Scientist: The target is a bacterial RNA-binding S4 domain-containing protein: MTSHLFTLTNNNEFITLDTLLKLMRLVGSGGEAHAAIQEGIVLVNGAVELQKRKKVRAGDKVEFNGQHLIEVKA

The starting nanobody is: EVQLVESGGGLVQPGGSLTLSCAASGFTFSNYYDAWYRQAPGKKRELVAAINQDGRTAYMDSVKGRFTISRDNAKNSVYLQMNSLRAEDTAVYYCARFYIGRGITASWGQGTLVTVSS

Computed backbone of the complex, before any changes:
């Protein structure tokens, strides 16, 4: 599994899950992010996440398609 | 290799209730979650509800508050309680087990038909 680091910018407390997947280039569009989330291939802190705009905060870990791990930091 | 067998489908009137069951055999040791998917004619398959090994659950918005996923680890079985059924819930319902590791792979059951009609 490939690990990635995402640092929250502009003093933001969170990033939405769909935006995170797009910024990490794991999907090509918001529609693709929504489809991936709704298909059950995205986990947040070890549990499947279905909320497209789930707020992801520092300390959270996001897994995409069992192939990418994103660690979110402040 | 896991085998998943769904049961409990049938014909029910709008507003009615139905319980789906999924019996699994063969797995106790991998990182996975269990889910119910459904597919109506002419539509894409959609994830309805999921339950993780630690018991955390997730639901699609249109079924939240009406459907409840649960698991009996002793029977290696997963259930979907469906209440307040609507015509839009008519579909073939599939039980699936998703394995998380080097990618995601899934085992699927054969499906059970739920028809919500007057």
């Amino acid at each position: 599994m490939t690990s990635h680091l995402f640092t929250l910018t502009n003093n933001n407390e969170f990033i939405t899950l769909d935006t995170l997947l797009k910024l990490m280039r794991l999907v090509g569009s918001g529609g693709e992010a929504h489809a991936a989330i709704q298909e059950g291939i995205v986990l947040v802190n070890g549990a499947v996440e279905l909320q497209k705009r789930k707020k992801v905060r520092a300390g959270d870990k996001v897994e995409f398609n069992g192939q990418h791990l994103i660690e979110v930091k402040a | 290799e896991v085998q998943l067998v769904e049961s409990g489908g049938g014909l029910v009137q709008p507003g009615g209730s139905l319980t789906l069951s999924c019996a699994a055999s063969g797995f106790t040791f991998s990182n996975y979650y269990d889910a119910w998917y459904r597919q109506a004619p002419g539509k894409k398959r959609e994830l309805v509800a999921a339950i993780n090994q630690d018991g955390r659950t997730a639901y699609m918005d249109s079924v939240k508050g009406r459907f409840t996923i649960s698991r009996d680890n002793a029977k290696n079985s997963v259930y979907l309680q469906m209440n307040s059924l609507r015509a839009e819930d008519t579909a073939v319902y599939y039980c699936a087990r998703f394995y998380i590791g080097r990618g995601i792979t899934a085992s699927w059951g054969q499906g059970t038909l739920v028809t919500v009609s007057s």

How does it sit?

Colleague: The structures are computed, so every effect on binding is a prediction, not a measurement. Numbering runs sequentially along each chain, without an antibody scheme. The nanobody's Y33, Y37, N52, R56 and G103 hydrogen-bond to the target's backbone, while its L47, A58, I100 and I104 rest against hydrophobic side chains. This design is the reference until a variant beats it.

Scientist: In the nanobody's CDR3, I104 lies against target I41 and N65. Is the I104L variant going to bind worse?

Colleague: Yes, it is predicted to be far worse, with no reliable pose. Leucine is similarly hydrophobic, so isoleucine's shape probably matters.

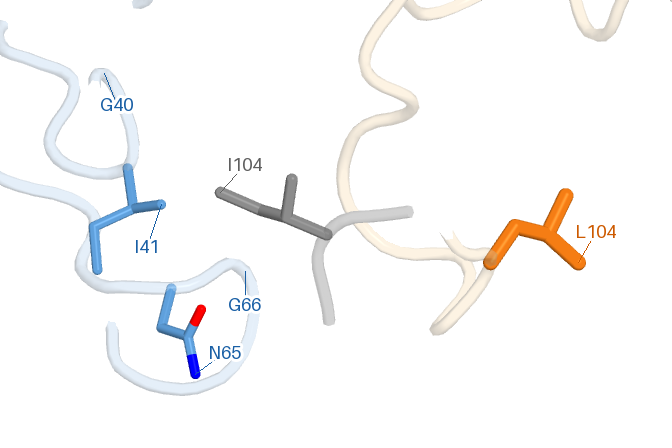
I104L overlaid on the reference pose, with the old side chain gray, the new one orange, and target residues including I41 and N65 blue. In every panel, a dashed line is a polar contact in that particular model; the description keeps to bonds found in a majority of the models.

Scientist: Would I104Y, at that same contact, change binding?

Colleague: Yes, predicted binding is much weaker, and the placement is uncertain. The ring may be too bulky here.

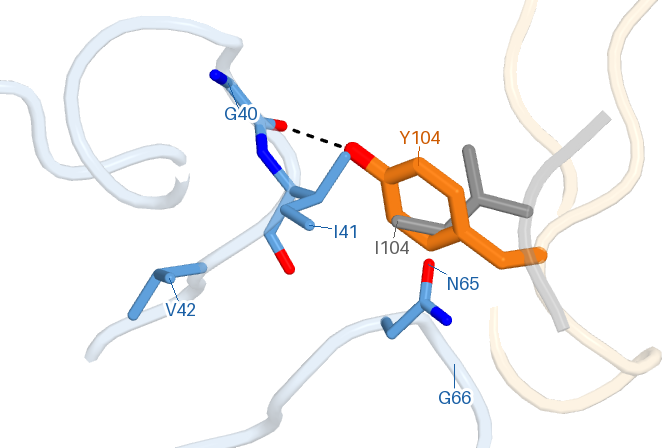
I104Y beside target I41, V42 and N65.

Scientist: A58 in CDR2 touches target L50. Estimate whether A58L improves, impairs or maintains binding.

Colleague: It likely impairs it severely. No dependable pose emerges, perhaps because there is room for little beyond a methyl group.

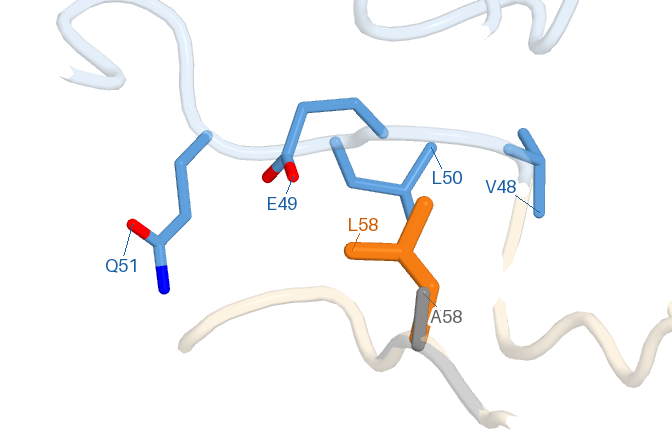
A58L overlaid on the reference pose near target V48 and L50.

Scientist: R56 in CDR2 hydrogen-bonds to target N45's backbone and leans on target A47. Judge R56Y: does binding drop?

Colleague: Yes, it drops sharply in the prediction, leaving the pose unresolved. A rigid ring probably cannot reproduce arginine's flexible reach.

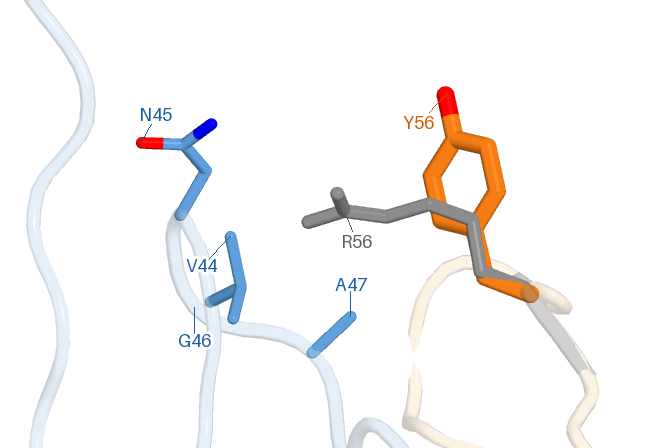
R56Y overlaid on the reference pose near target N45 and A47.

Scientist: I100 in CDR3 meets target L43. Is I100D going to bind worse?

Colleague: Yes, far worse is the expectation, with no clear placement. Burying a carboxylate against leucine is probably costly.

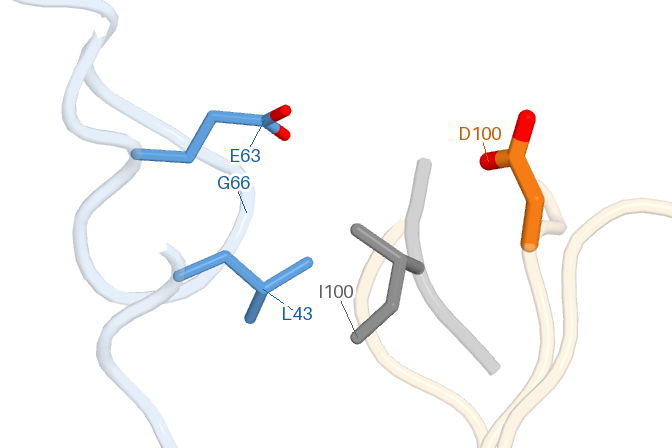
I100D overlaid on the reference pose near target L43 and E63.

Scientist: Would R56T, replacing the arginine beside target N45 and A47, bind any differently?

Colleague: Yes, much more weakly as modelled, and without a trustworthy pose. Threonine may be too short to reach that backbone.

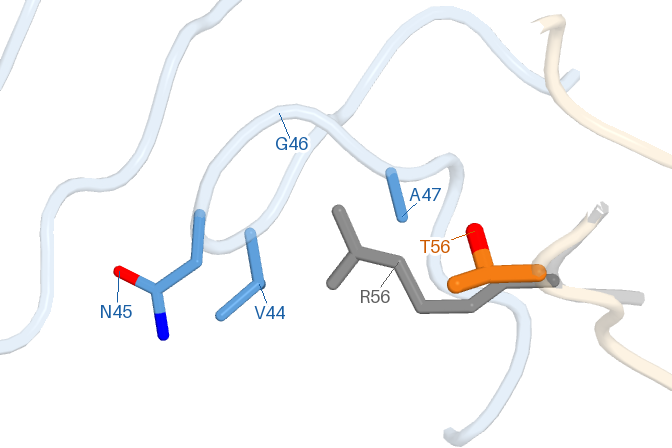
R56T beside target N45 and A47.

Scientist: F98 in CDR3 has no consistent target contact. Does F98R improve, impair or maintain binding?

Colleague: It likely improves it, and this variant becomes the reference. R98 hydrogen-bonds to target E39's backbone, though the nanobody's G103 loses its bond to target G66. The new bond, plus positive charge near a glutamate, plausibly outweighs that loss.

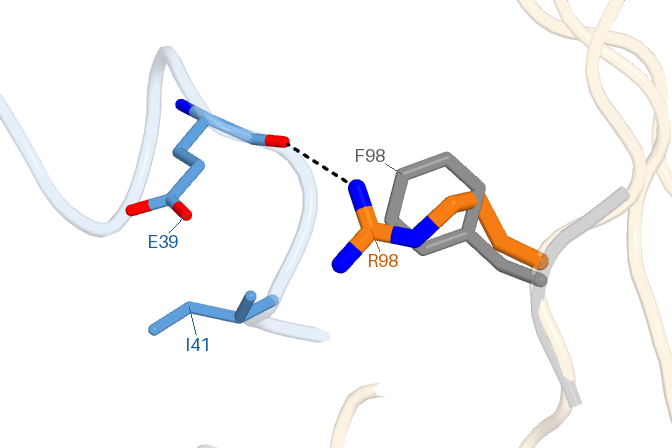
F98R beside target E39 and I41.

Scientist: Q53 in CDR2 has no regular partner on the target. Judge Q53L: does binding drop?

Colleague: No, predicted binding climbs, so Q53L joins F98R in the reference. Leucine finds no regular partner either, so the contacts don't explain the gain.

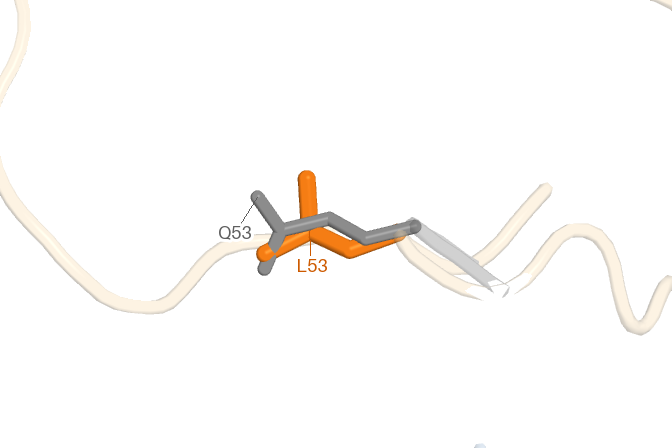
Q53L, with no target residue close enough to draw.

Scientist: Y33 in CDR1 hydrogen-bonds to target G40's backbone and rests on target V48. Is Y33M going to bind worse?

Colleague: Yes, far worse by prediction, with the pose in doubt. Methionine lacks both the ring and the hydroxyl, and either could matter.

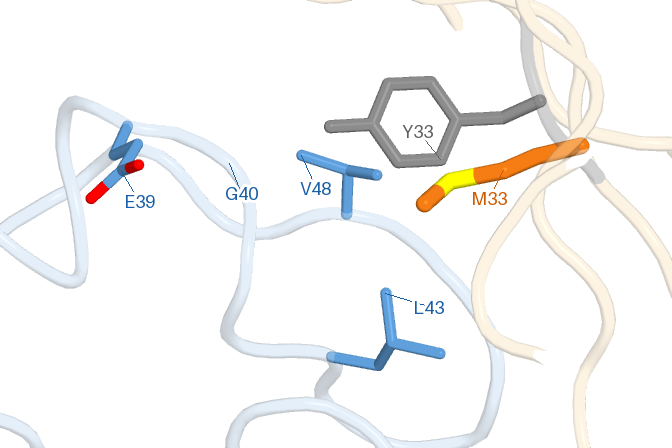
Y33M beside target G40 and V48.

Scientist: A50 in CDR2 just grazes target V48. Would A50Y alter binding?

Colleague: Yes, it is expected to weaken greatly, and no convincing pose appears. A light contact need not mean there is space for a ring.

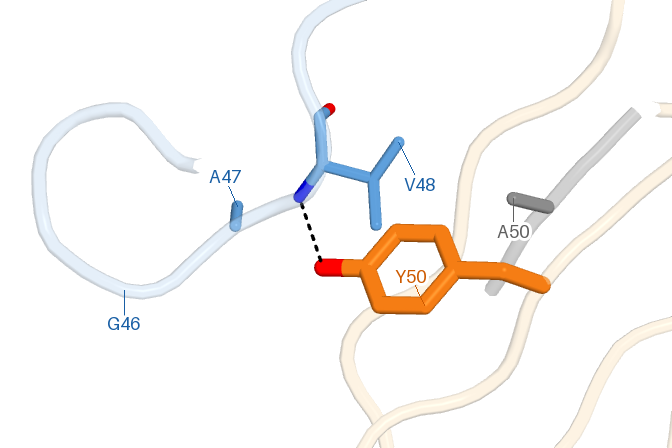
A50Y beside target A47 and V48.

Scientist: The current reference still has A58 against target L50. What is your estimate for A58L here?

Colleague: It likely impairs binding severely again, with no settled placement. The two retained substitutions apparently make no extra room.

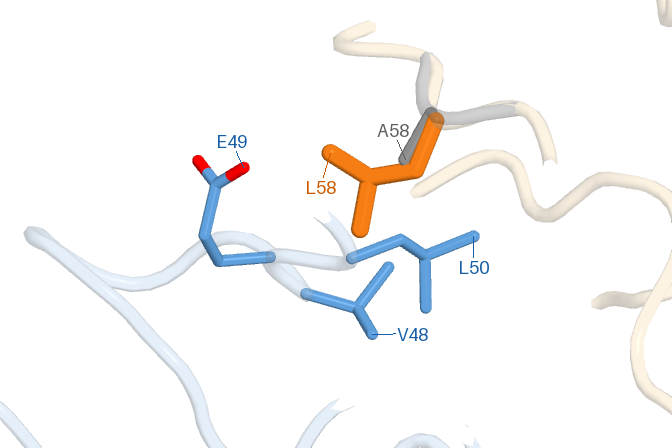
A58L overlaid on the reference pose near target V48, E49 and L50.

Scientist: R56 still bonds to target N45's backbone and contacts target A47. Does binding drop with R56N?

Colleague: Yes, computed binding falls steeply. N56 loses the bond and only brushes target A47, while the nanobody's N52 loses its hold on target A47 and V48. Arginine may help position this whole stretch of CDR2.

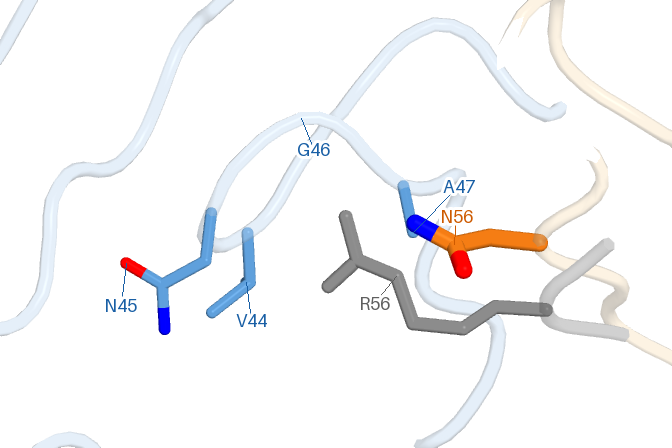
R56N beside target N45 and A47.

Scientist: G101 in CDR3 lightly touches target G66 and Q67. Is G101P going to bind worse?

Colleague: Yes, it is predicted to be much worse. P101 makes only glancing contact with target M1, E63 and G66. Proline may forbid a loop shape that glycine allows.

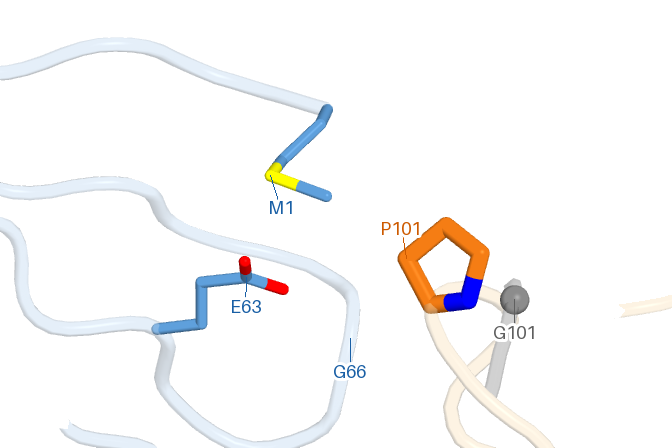
G101P beside target M1, E63 and G66.

Scientist: G103 in CDR3 now shares a backbone-to-backbone hydrogen bond with target N65. Would G103E bind differently?

Colleague: Yes, more strongly in the prediction, so it enters the reference. E103 gives up that bond and only skims target N65, G66 and Q67. However, the nanobody's Y33 gains packing against target G40, and its I104 against target L43. The benefit may come indirectly, through closer seating.

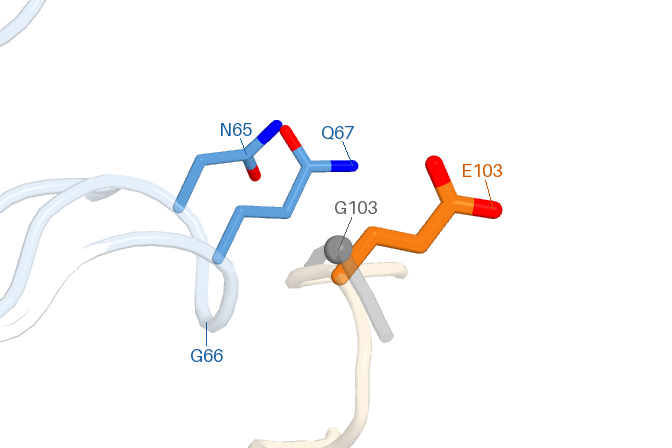
G103E beside target N65, G66 and Q67.

Scientist: I104 now nestles among target I41, L43 and N65, its backbone hydrogen-bonding to the last. Does I104T improve, impair or maintain binding?

Colleague: It likely impairs it greatly, and the pose becomes unreliable. Threonine branches like isoleucine but is smaller and polar, probably a poor match for this hydrophobic patch.

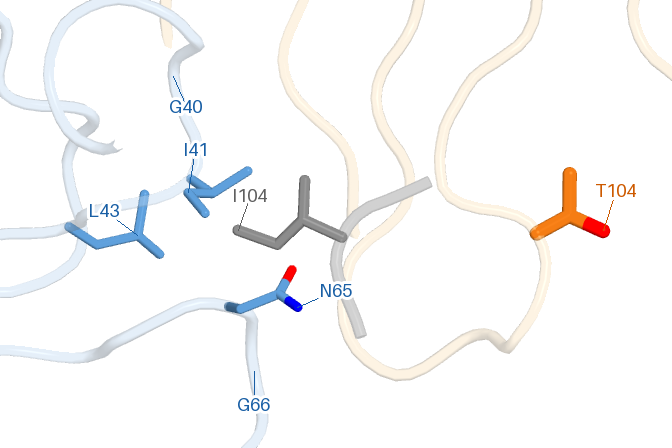
I104T overlaid on the reference pose near target I41, L43 and N65.

Scientist: Judge R56E, which reverses the charge beside target N45 and A47: does binding drop?

Colleague: Yes, modelled binding drops heavily. E56 stays against target A47 but loses the backbone bond, presumably because its side chain cannot donate one. The nanobody's N52 again loses its contacts, and its I104 parts from target L43.

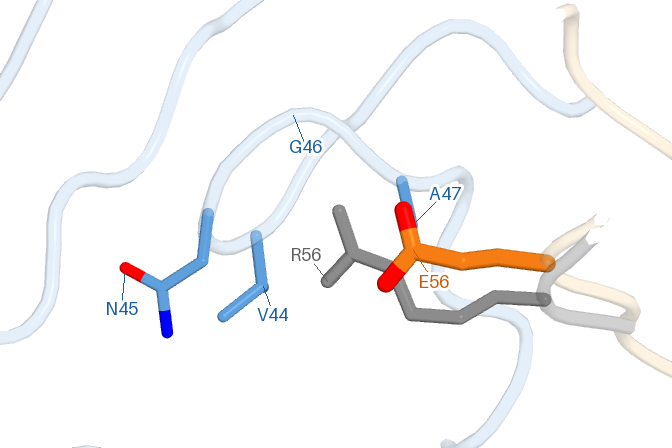
R56E beside target N45 and A47.

Scientist: With I104 touching target I41, L43 and N65 in this reference, is I104Y going to bind worse?

Colleague: Yes, the prediction is again far worse. Y104 still meets target I41 and N65, but the packing with target L43 and the backbone bond are gone. The ring seemingly cannot settle as isoleucine does.

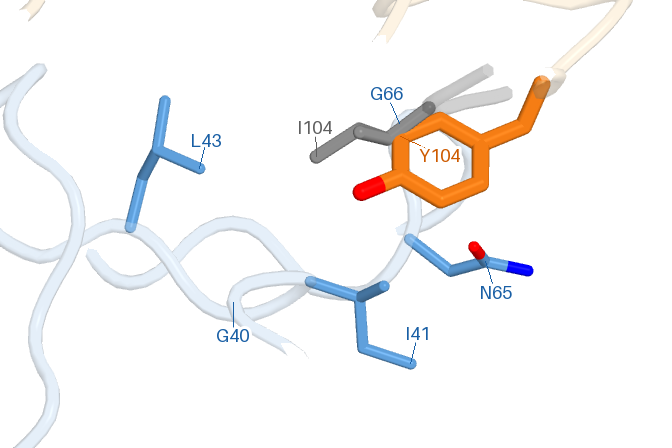
I104Y beside target I41, L43 and N65.

Scientist: Y33 now lies against target G40 and V48 and keeps its hydrogen bond. Would Y33L change binding?

Colleague: Yes, expect much weaker binding, with no credible pose. As with methionine, hydrophobicity alone appears insufficient.

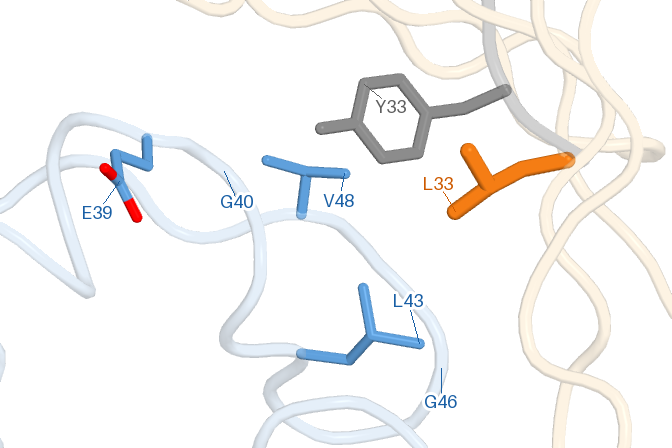
Y33L beside target G40 and V48.

Scientist: Which design is best overall?

Colleague: The one carrying Q53L, F98R and G103E, which has a confidently modelled interface and is predicted to bind far better than the start: EVQLVESGGGLVQPGGSLTLSCAASGFTFSNYYDAWYRQAPGKKRELVAAINLDGRTAYMDSVKGRFTISRDNAKNSVYLQMNSLRAEDTAVYYCARRYIGREITASWGQGTLVTVSS

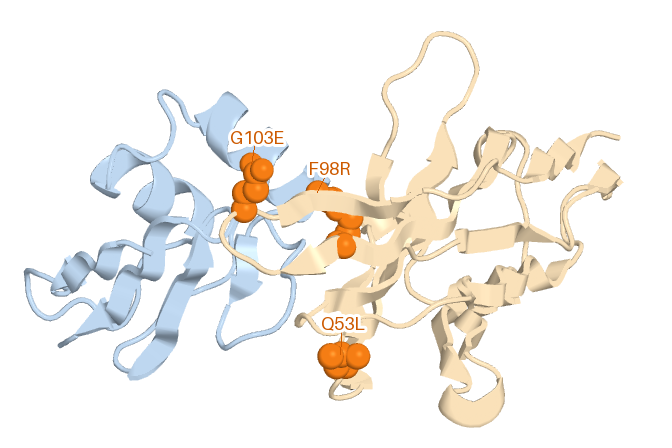
The final complex, with the target pale blue, the nanobody pale orange, and the Q53L, F98R and G103E side chains as orange spheres.

Scientist: So what does this target want from a binder?

Colleague: The predictions favor hydrogen bonds to its exposed backbone alongside closely fitted hydrophobic packing. The nanobody's Y33, N52 and R56 bond to the backbone of target G40, V48 and N45, respectively. Position 33 seems to need an aromatic ring with a hydroxyl, and position 56 a long, positively charged donor. Target E39 is another focus: in the final model, its backbone bonds to the nanobody's Y37 and R98, and its side chain forms salt bridges with the nanobody's R45 and R98.

For packing, they favor isoleucine at 100 and 104, over target L43 and I41, and a small alanine at 58, which joins framework L47 against target L50. Leucine at 53 and glutamate at 103 are also favored, though neither makes firm contact. They argue against bulk at 50 or 58, aspartate at 100, proline at 101, and even as mild a substitution as leucine at 104.